# Mutating a nanobody against a phage tail assembly chaperone

The target was the phage tail assembly chaperone protein (E, or 41 or 14) from Aureimonas phyllosphaerae, or possibly one domain of it.

Target sequence: MRIDFTRTLQSINGVPLALEVNEDGTVKTPATLGSVATTAVMAPRVVNGETQAASGPEALRALSLSLRIYEATEPLEITAEDVVYLKERIAEHWTLPIVVGRAWQMLEGA

Starting nanobody, numbered sequentially along the chain: EVQLVESGGGLVQAGGSLRLSCAASGFTFSSANFYWYRQAPGKEREWVAAIKSSGSTKYADSVKGRFTISRDNSKNTVYLQMNSLKPEDTAVYYCNVVFSLSKDLLEAYWGQGTQVTVSS

Folding the sequences together gives this model.
Amino acid sequence: MRIDFTRTLQSINGVPLALEVNEDGTVKTPATLGSVATTAVMAPRVVNGETQAASGPEALRALSLSLRIYEATEPLEITAEDVVYLKERIAEHWTLPIVVGRAWQMLEGA
Amino acid sequence: EVQLVESGGGLVQAGGSLRLSCAASGFTFSSANFYWYRQAPGKEREWVAAIKSSGSTKYADSVKGRFTISRDNSKNTVYLQMNSLKPEDTAVYYCNVVFSLSKDLLEAYWGQGTQVTVSS
Repeated sequence: MRIDFTRTLQSINGVPLALEVNEDGTVKTPATLGSVATTAVMAPRVVNGETQAASGPEALRALSLSLRIYEATEPLEITAEDVVYLKERIAEHWTLPIVVGRAWQMLEGA
Repeated sequence: EVQLVESGGGLVQAGGSLRLSCAASGFTFSSANFYWYRQAPGKEREWVAAIKSSGSTKYADSVKGRFTISRDNSKNTVYLQMNSLKPEDTAVYYCNVVFSLSKDLLEAYWGQGTQVTVSS
């Protein structure tokens, strides 16, 4: 599946979401599918209120995928298994319908 | 639905005053940061003033001492009091808000703008 991780996430009214703004309110770090995805997979997982240590294989997967996403300037080929993984991690980390819904639409090719 | 509605613009002679209002809805007003920007014809939009949720204010050098930004949390409204207006203050003035959707995510909205024209 080819996914464009540079796409920005928009609110319902079409205003871009931001991860960070400057003191004057201008966007410093836009929320893109890539930034939302990499933030999610690199965050600690929390289960039943407890932070989980990442296994070596999990850490390698998250890092490898994050590096590919970070470097991508064109649509990136990823496996269906990685799409499912990204969707799960994004929903776990962000939880907000506007973020999760926008990201899932993009990961499903919308 | 988030809405920002600017009002209070118009034609005023140099040396005069205007008060702009930005009525806000659709988010928690008291926790948001507000900004005034302006855009003159043929120029880039420029920042004018900011007021944080804490009440802390900042101003562009070109308006310090003449403009005052304020907020009224009970009316969900931000104001820009503009005194000693000059022809170079002529612009469309925009209200802009930034608020937190979550700890790590910010959302920004722009109003449609209100025209201020300062004649000599």

Nothing here was measured: every structure and every effect on binding is a computed prediction.

## 1. Positions 35, 105 and 106

The first candidate changed the binder's Y to N at position 35 in CDR1, along with L to I at position 105 and L to A at position 106 in CDR3. The starting nanobody served as the reference, the design to beat, but it had no reliable placement on the target, so the old residues' contacts were unknown.

Were the binder to take on these mutations, the predicted result would be weaker binding. The candidate could not be placed either, leaving no contacts to explain why.

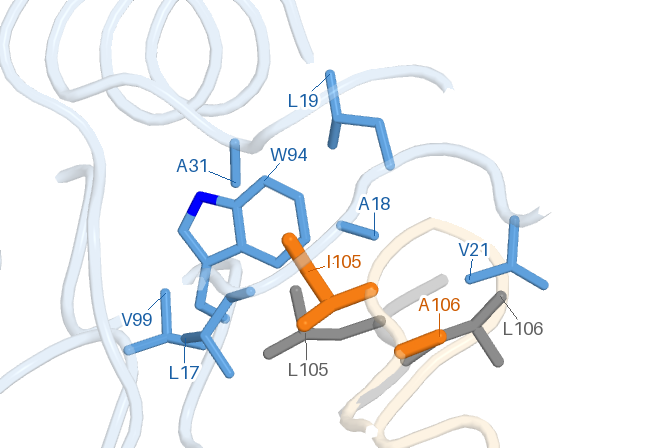
L to I at position 105 and L to A at position 106 near target L17, L19 and V21, with old side chains gray, new ones orange and target residues blue. Only one of the repeated predictions is pictured each time, with dashes for its possible hydrogen bonds; the text goes by what most predictions agree on, which may be fewer bonds.

## 2. Positions 58, 105 and 109

Next came K to H at position 58 in CDR2, with L to V at position 105 and Y to F at position 109 in CDR3, all sites without known partners.

The set appeared detrimental to predicted binding. Although the two CDR3 swaps were chemically mild, the binding mode remained unresolved and no mutation could be singled out.

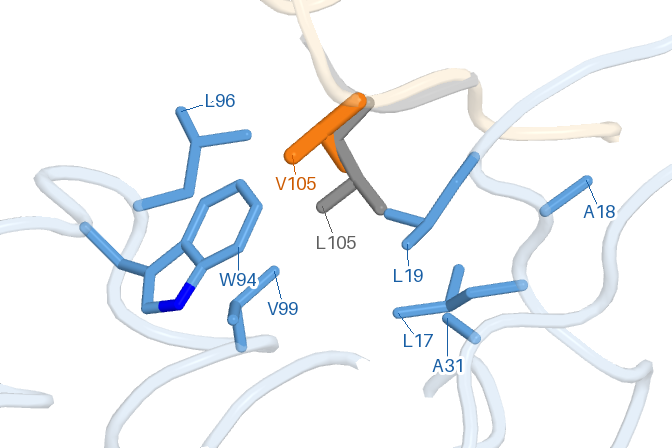
L to V at position 105, with target L17, L19, W94 and V99.

## 3. Positions 32, 52 and 100

This candidate altered each loop of the starting nanobody: A to S at position 32, K to R at position 52 and S to A at position 100. The original contacts were again unknown.

By the prediction, these mutations likely disfavored complex formation. No dependable complex emerged to suggest a cause.

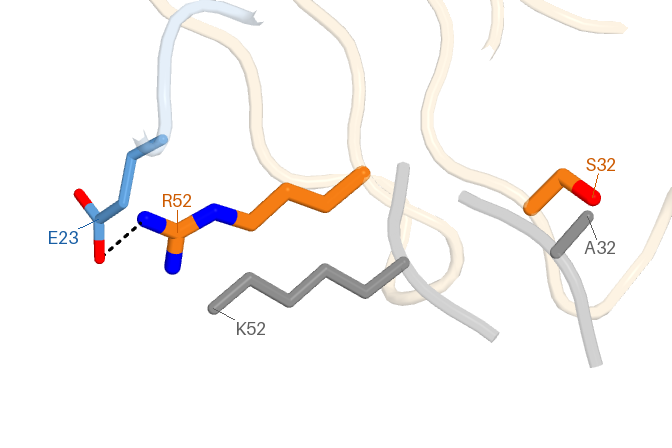
K to R at position 52 and A to S at position 32, with target E23.

## 4. Positions 105, 106 and 108

Three CDR3 residues with no assigned contacts changed together: L to I at position 105, L to G at position 106 and A to P at position 108.

Relative to the reference, the trio seemed to disfavor the modelled complex, whose geometry stayed uncertain. Glycine loosens a backbone and proline restricts it, so the loop's shape may have suffered.

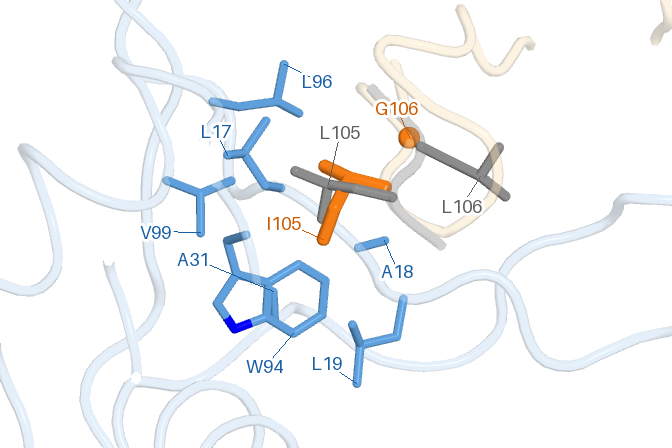
L to I at position 105 and L to G at position 106, with target L17, A18 and L19.

## 5. Positions 35 and 106

The starting nanobody, still the reference and still unplaced, received Y to S at position 35 and L to F at position 106.

Adopting this pair would be expected to weaken binding, and it was dropped. Without a trustworthy structure, the loss of one aromatic ring could not be separated from the gain of another.

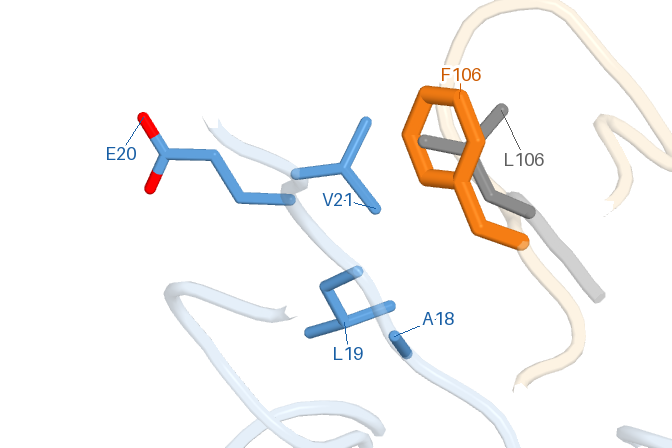
L to F at position 106, with target A18, L19, E20 and V21.

## 6. Positions 101 and 106

Here L to F at position 106 was paired with L to E at position 101, also in CDR3. Neither leucine had known contacts.

The pair appeared beneficial to predicted binding, and this candidate became the reference.

The binder now had a defined position. Its F106 formed a backbone-to-backbone hydrogen bond with target A18 and rested against L19 and V21, nonpolar residues on the same strand that plausibly suited a broad ring. Binder E101 made no lasting target contact. Since F106 had also been in candidate 5, keeping Y35 or adding E101 may have mattered too.

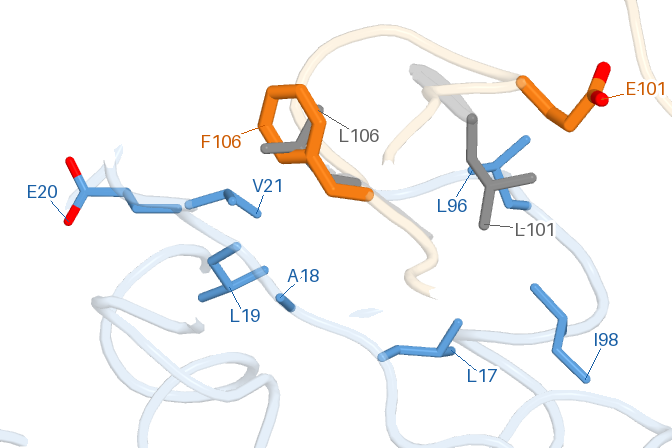
L to F at position 106 and L to E at position 101, with target A18, L19, V21 and L96.

## 7. Positions 104, 106 and 108

The mutations were D to I at position 104, F to Y at position 106 and A to G at position 108. Binder D104 had grazed target A18, L19 and W94, F106 had held the strand, and A108 had brushed target V15.

Together they likely favored complex formation in the model, and all three were carried forward.

Binder Y106 kept the backbone bond and both nonpolar partners while adding packing against target A18, and binder L105 gained contact with target L19. I104 and G108 still touched only lightly. Removing a charge beside hydrophobic residues may have helped, though that change was not tested alone.

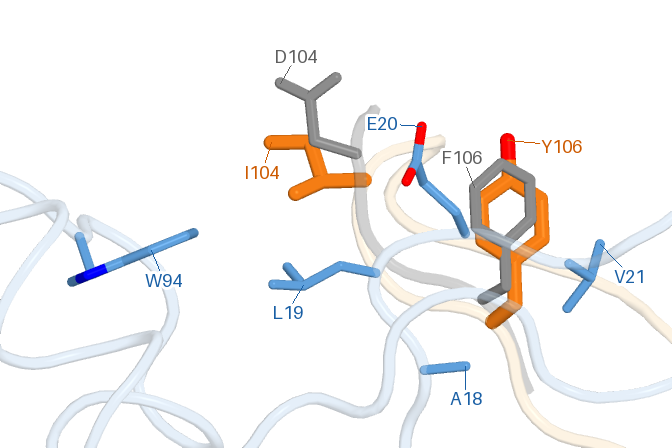
F to Y at position 106 and D to I at position 104, with target A18, L19, V21 and W94.

## 8. Positions 105 and 106

This candidate combined L to I at position 105 with Y to F at position 106. Binder L105 had nestled against target L17, L19 and V99, and Y106 against A18, L19 and V21.

Relative to the reference, the pair seemed to disfavor the predicted complex.

Binder I105 met target L17 and A18 but lost L19 and V99. F106 kept its hydrogen bond to target A18 but not the packing there, while binder E107 picked up target S11. Isoleucine branches closer to the backbone than leucine and may have fitted this hydrophobic patch less well.

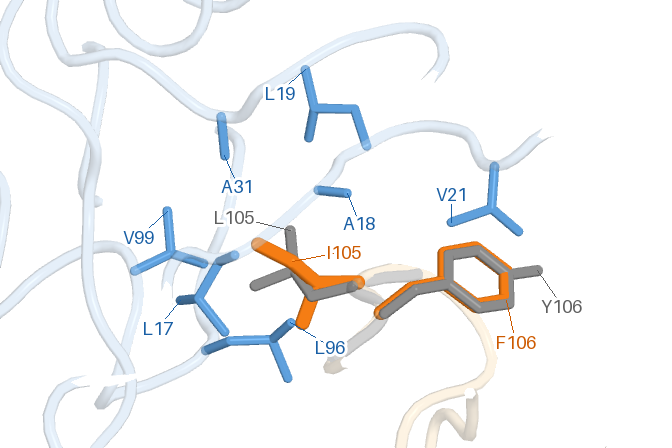
L to I at position 105 and Y to F at position 106, with target L17, A18, L19 and V99.

## 9. Positions 98, 104 and 106

CDR3 next received V to Y at position 98, I to F at position 104 and Y to T at position 106. Binder V98 had leaned on target V21 and G25, I104 had skimmed A18, L19 and W94, and Y106 had covered the strand.

Were the binder to take these on, the predicted result would be a large loss of binding. It no longer docked reliably. Threonine probably could not replace the ring's surface, and the bulkier residues may have caused crowding.

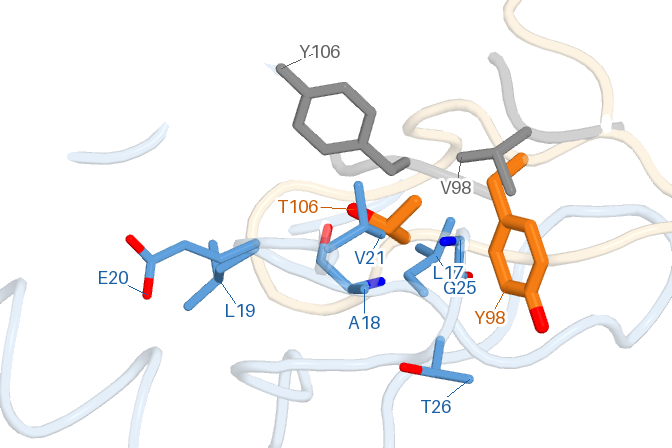
Y to T at position 106 and V to Y at position 98, laid onto the reference's pose, with target L19, V21 and G25.

## 10. Positions 35, 107 and 109

The changes were Y to R at position 35, E to P at position 107 and Y to N at position 109. Binder Y35 had contacted target D24 and G25, and E107 had contacted L17. Y109 had hydrogen-bonded to target N13 and lain against V15.

The set appeared highly detrimental to predicted binding, and no clear complex remained. Any attraction between arginine and target D24 apparently failed to offset removing two rings and stiffening the loop.

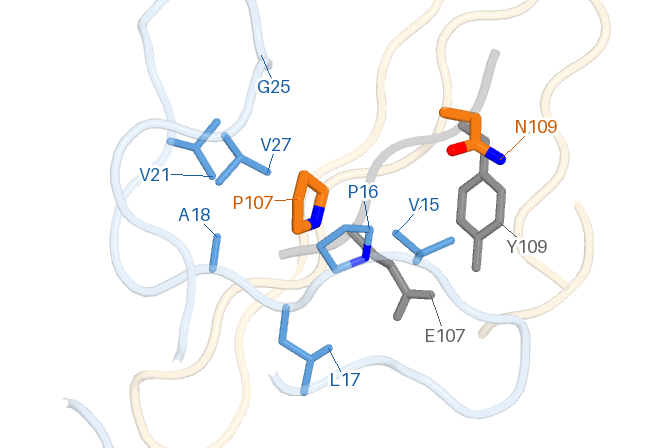
E to P at position 107 and Y to N at position 109, with target V15, P16 and L17.

## 11. Positions 52 and 106

K to A at position 52 came with Y to L at position 106. Binder K52 had only just reached target E23, whereas Y106 had sat against A18, L19 and V21.

These mutations likely disfavored complex formation, by a wide computed margin. The placement became uncertain, as in every design with leucine at 106. That pointed toward the missing ring, although a lost attraction between the lysine and target E23 could have contributed.

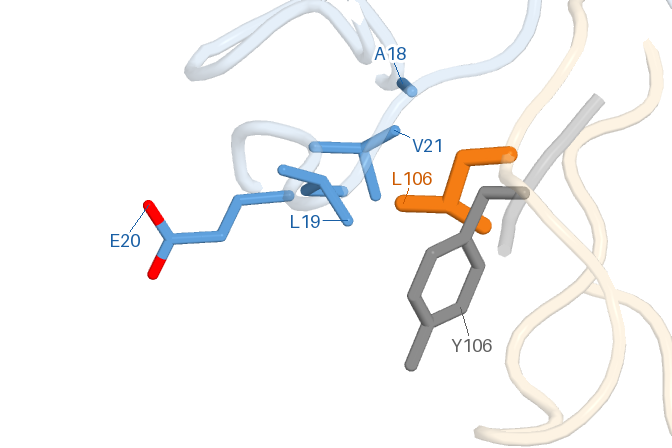
Y to L at position 106, laid onto the reference's pose, with target A18, L19 and V21.

## 12. Positions 98 and 106

This candidate carried V to A at position 98 and Y to F at position 106. Both old residues had touched target V21, with V98 also reaching G25.

Against the reference, the pair seemed to strongly disfavor the modelled complex, which lost its defined arrangement. Because F106 had been compatible with docking in candidates 6 and 8, shrinking V98 was the likelier cause.

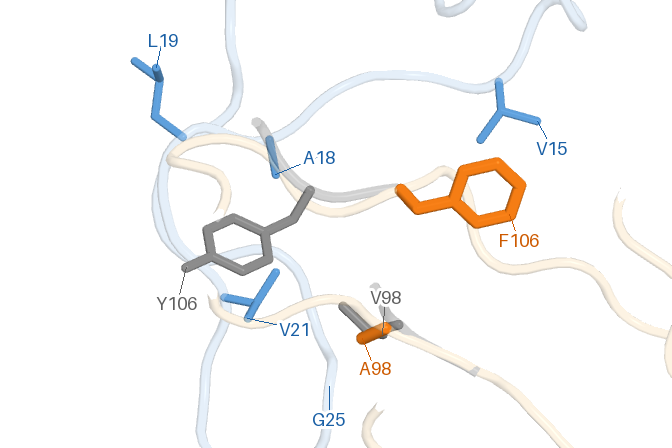
Y to F at position 106 and V to A at position 98, laid onto the reference's pose, with target L19, V21 and G25.

## 13. Positions 101 and 108

E to L at position 101 was joined by G to P at position 108. Binder E101 had lacked a consistent partner, and G108 had made only glancing contact with target V15.

Taking on both would be expected to weaken binding greatly. The candidate had no convincing placement, which such sparse contacts did not explain. Proline may have distorted the loop, or leucine may have been poorly suited to position 101.

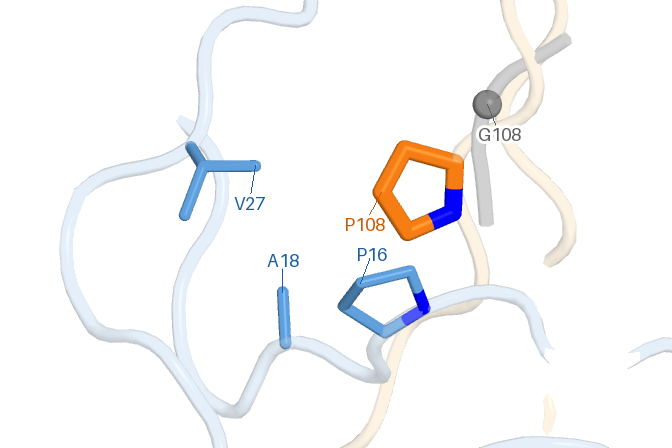
G to P at position 108, with target P16, A18 and V27.

## 14. Positions 105, 106 and 107

Three neighbors changed: L to F at position 105, Y to F at position 106 and E to G at position 107. Binder L105 had contacted target L17, L19 and V99, Y106 had supplied the backbone bond to A18, and E107 had rested on L17.

The combination appeared highly beneficial to predicted binding and became the reference.

The backbone bond to target A18 passed to binder F105, which lay along A18, L19, E20 and V21. F106 moved to a hydrophobic cluster of target L17, L96 and I98, and the backbone of G107 hydrogen-bonded to target N13. Elsewhere, binder K58, E101 and I104 gained contacts with target E23, L96 and L17, respectively. In exchange, binder V98 lost target V21, and Y109 lost its bond to N13 and its packing against V15.

The loop seemed to have slid by one residue along the strand, perhaps eased by glycine's flexibility, giving each ring its own nonpolar surface. No single mutation could claim the gain.

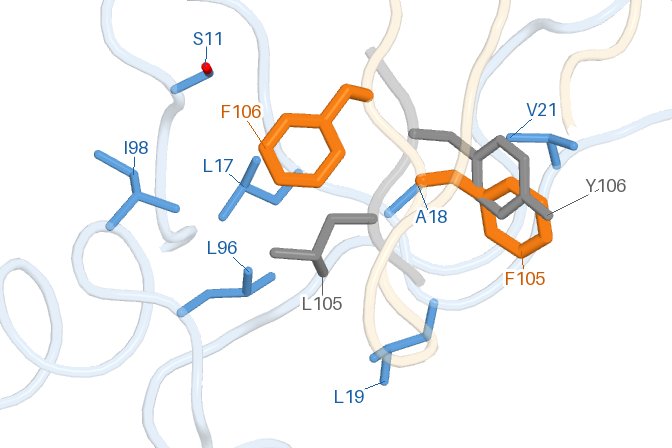
L to F at position 105 and Y to F at position 106, with target L17, A18, L19, V21, L96 and I98.

## 15. Positions 104 and 105

The next mutations were I to G at position 104 and F to I at position 105. In the new reference, binder I104 sat among target L17, W94, L96 and V99, while F105 lined the strand.

The computed result was that they likely disfavored complex formation severely. No stable binding mode was found, plausibly because two adjacent sites lost hydrophobic surface at once.

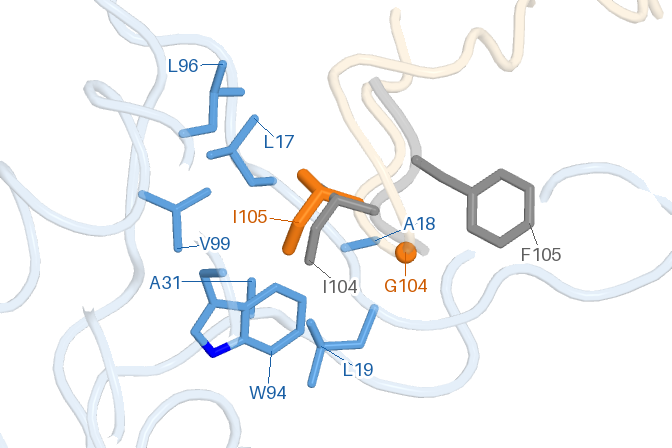
F to I at position 105 and I to G at position 104, with target L17, L19, W94, L96 and V99.

## 16. Positions 102, 104 and 109

This candidate introduced S to R at position 102, I to T at position 104 and Y to P at position 109. Binder S102 had hydrogen-bonded to target T95 and touched L96, I104 had occupied its hydrophobic patch, and Y109 had grazed target S11 and N13.

Relative to the reference, the set seemed to sharply disfavor the predicted complex, and its contacts could not be assigned. Arginine may have been too large, threonine too polar or proline too restrictive.

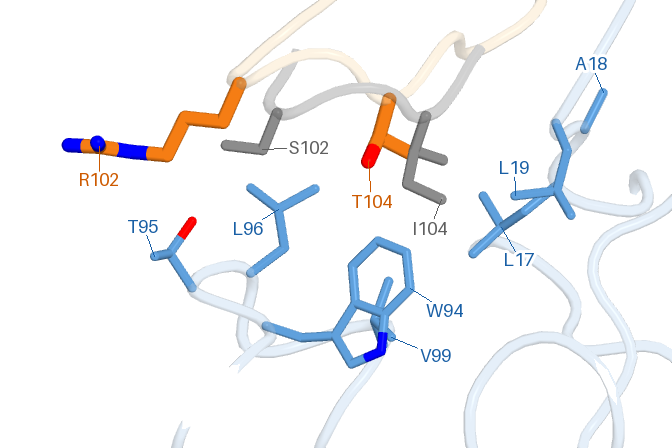
I to T at position 104 and S to R at position 102, laid onto the reference's pose, with target L17, W94, T95 and L96.

## What the predictions favored

Candidate 14 was the best design overall, with far better predicted binding than the start. Built through candidates 6 and 7, it differed from the starting nanobody by carrying E101, I104, F105, F106, G107 and G108.

Final sequence: EVQLVESGGGLVQAGGSLRLSCAASGFTFSSANFYWYRQAPGKEREWVAAIKSSGSTKYADSVKGRFTISRDNSKNTVYLQMNSLKPEDTAVYYCNVVFSESKIFFGGYWGQGTQVTVSS

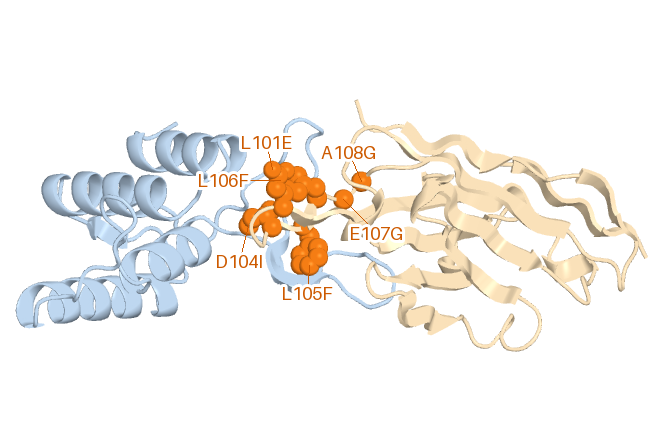
The whole final complex, with the target pale blue, the binder pale orange and side chains that differ from the start as orange spheres.

The predictions favored a CDR3 that paired its backbone with target A18 and covered the surrounding hydrophobic surface. Three binder positions carried that interface: a nonpolar side chain at 104 against target L17, W94, L96 and V99, an aromatic ring at 105 along the strand from A18 to V21, and another ring at 106 against L17, L96 and I98.

Around that core, the favored design used small residues for hydrogen bonds, binder S102 to target T95 and G107 to N13, and set E101 against target L96. A second contact area held the target's loop from E23 to G25 through binder Y35, K58 and V98, helped by framework W47 and a hydrogen bond from framework Y37 to the backbone of target D24.

The predictions disfavored candidates with isoleucine or valine at 105, a nonaromatic residue at 106, glycine or threonine at 104, replacements for Y35 or V98, or proline at 107 through 109. Each of these came alongside other mutations, so they are patterns to be wary of rather than isolated effects.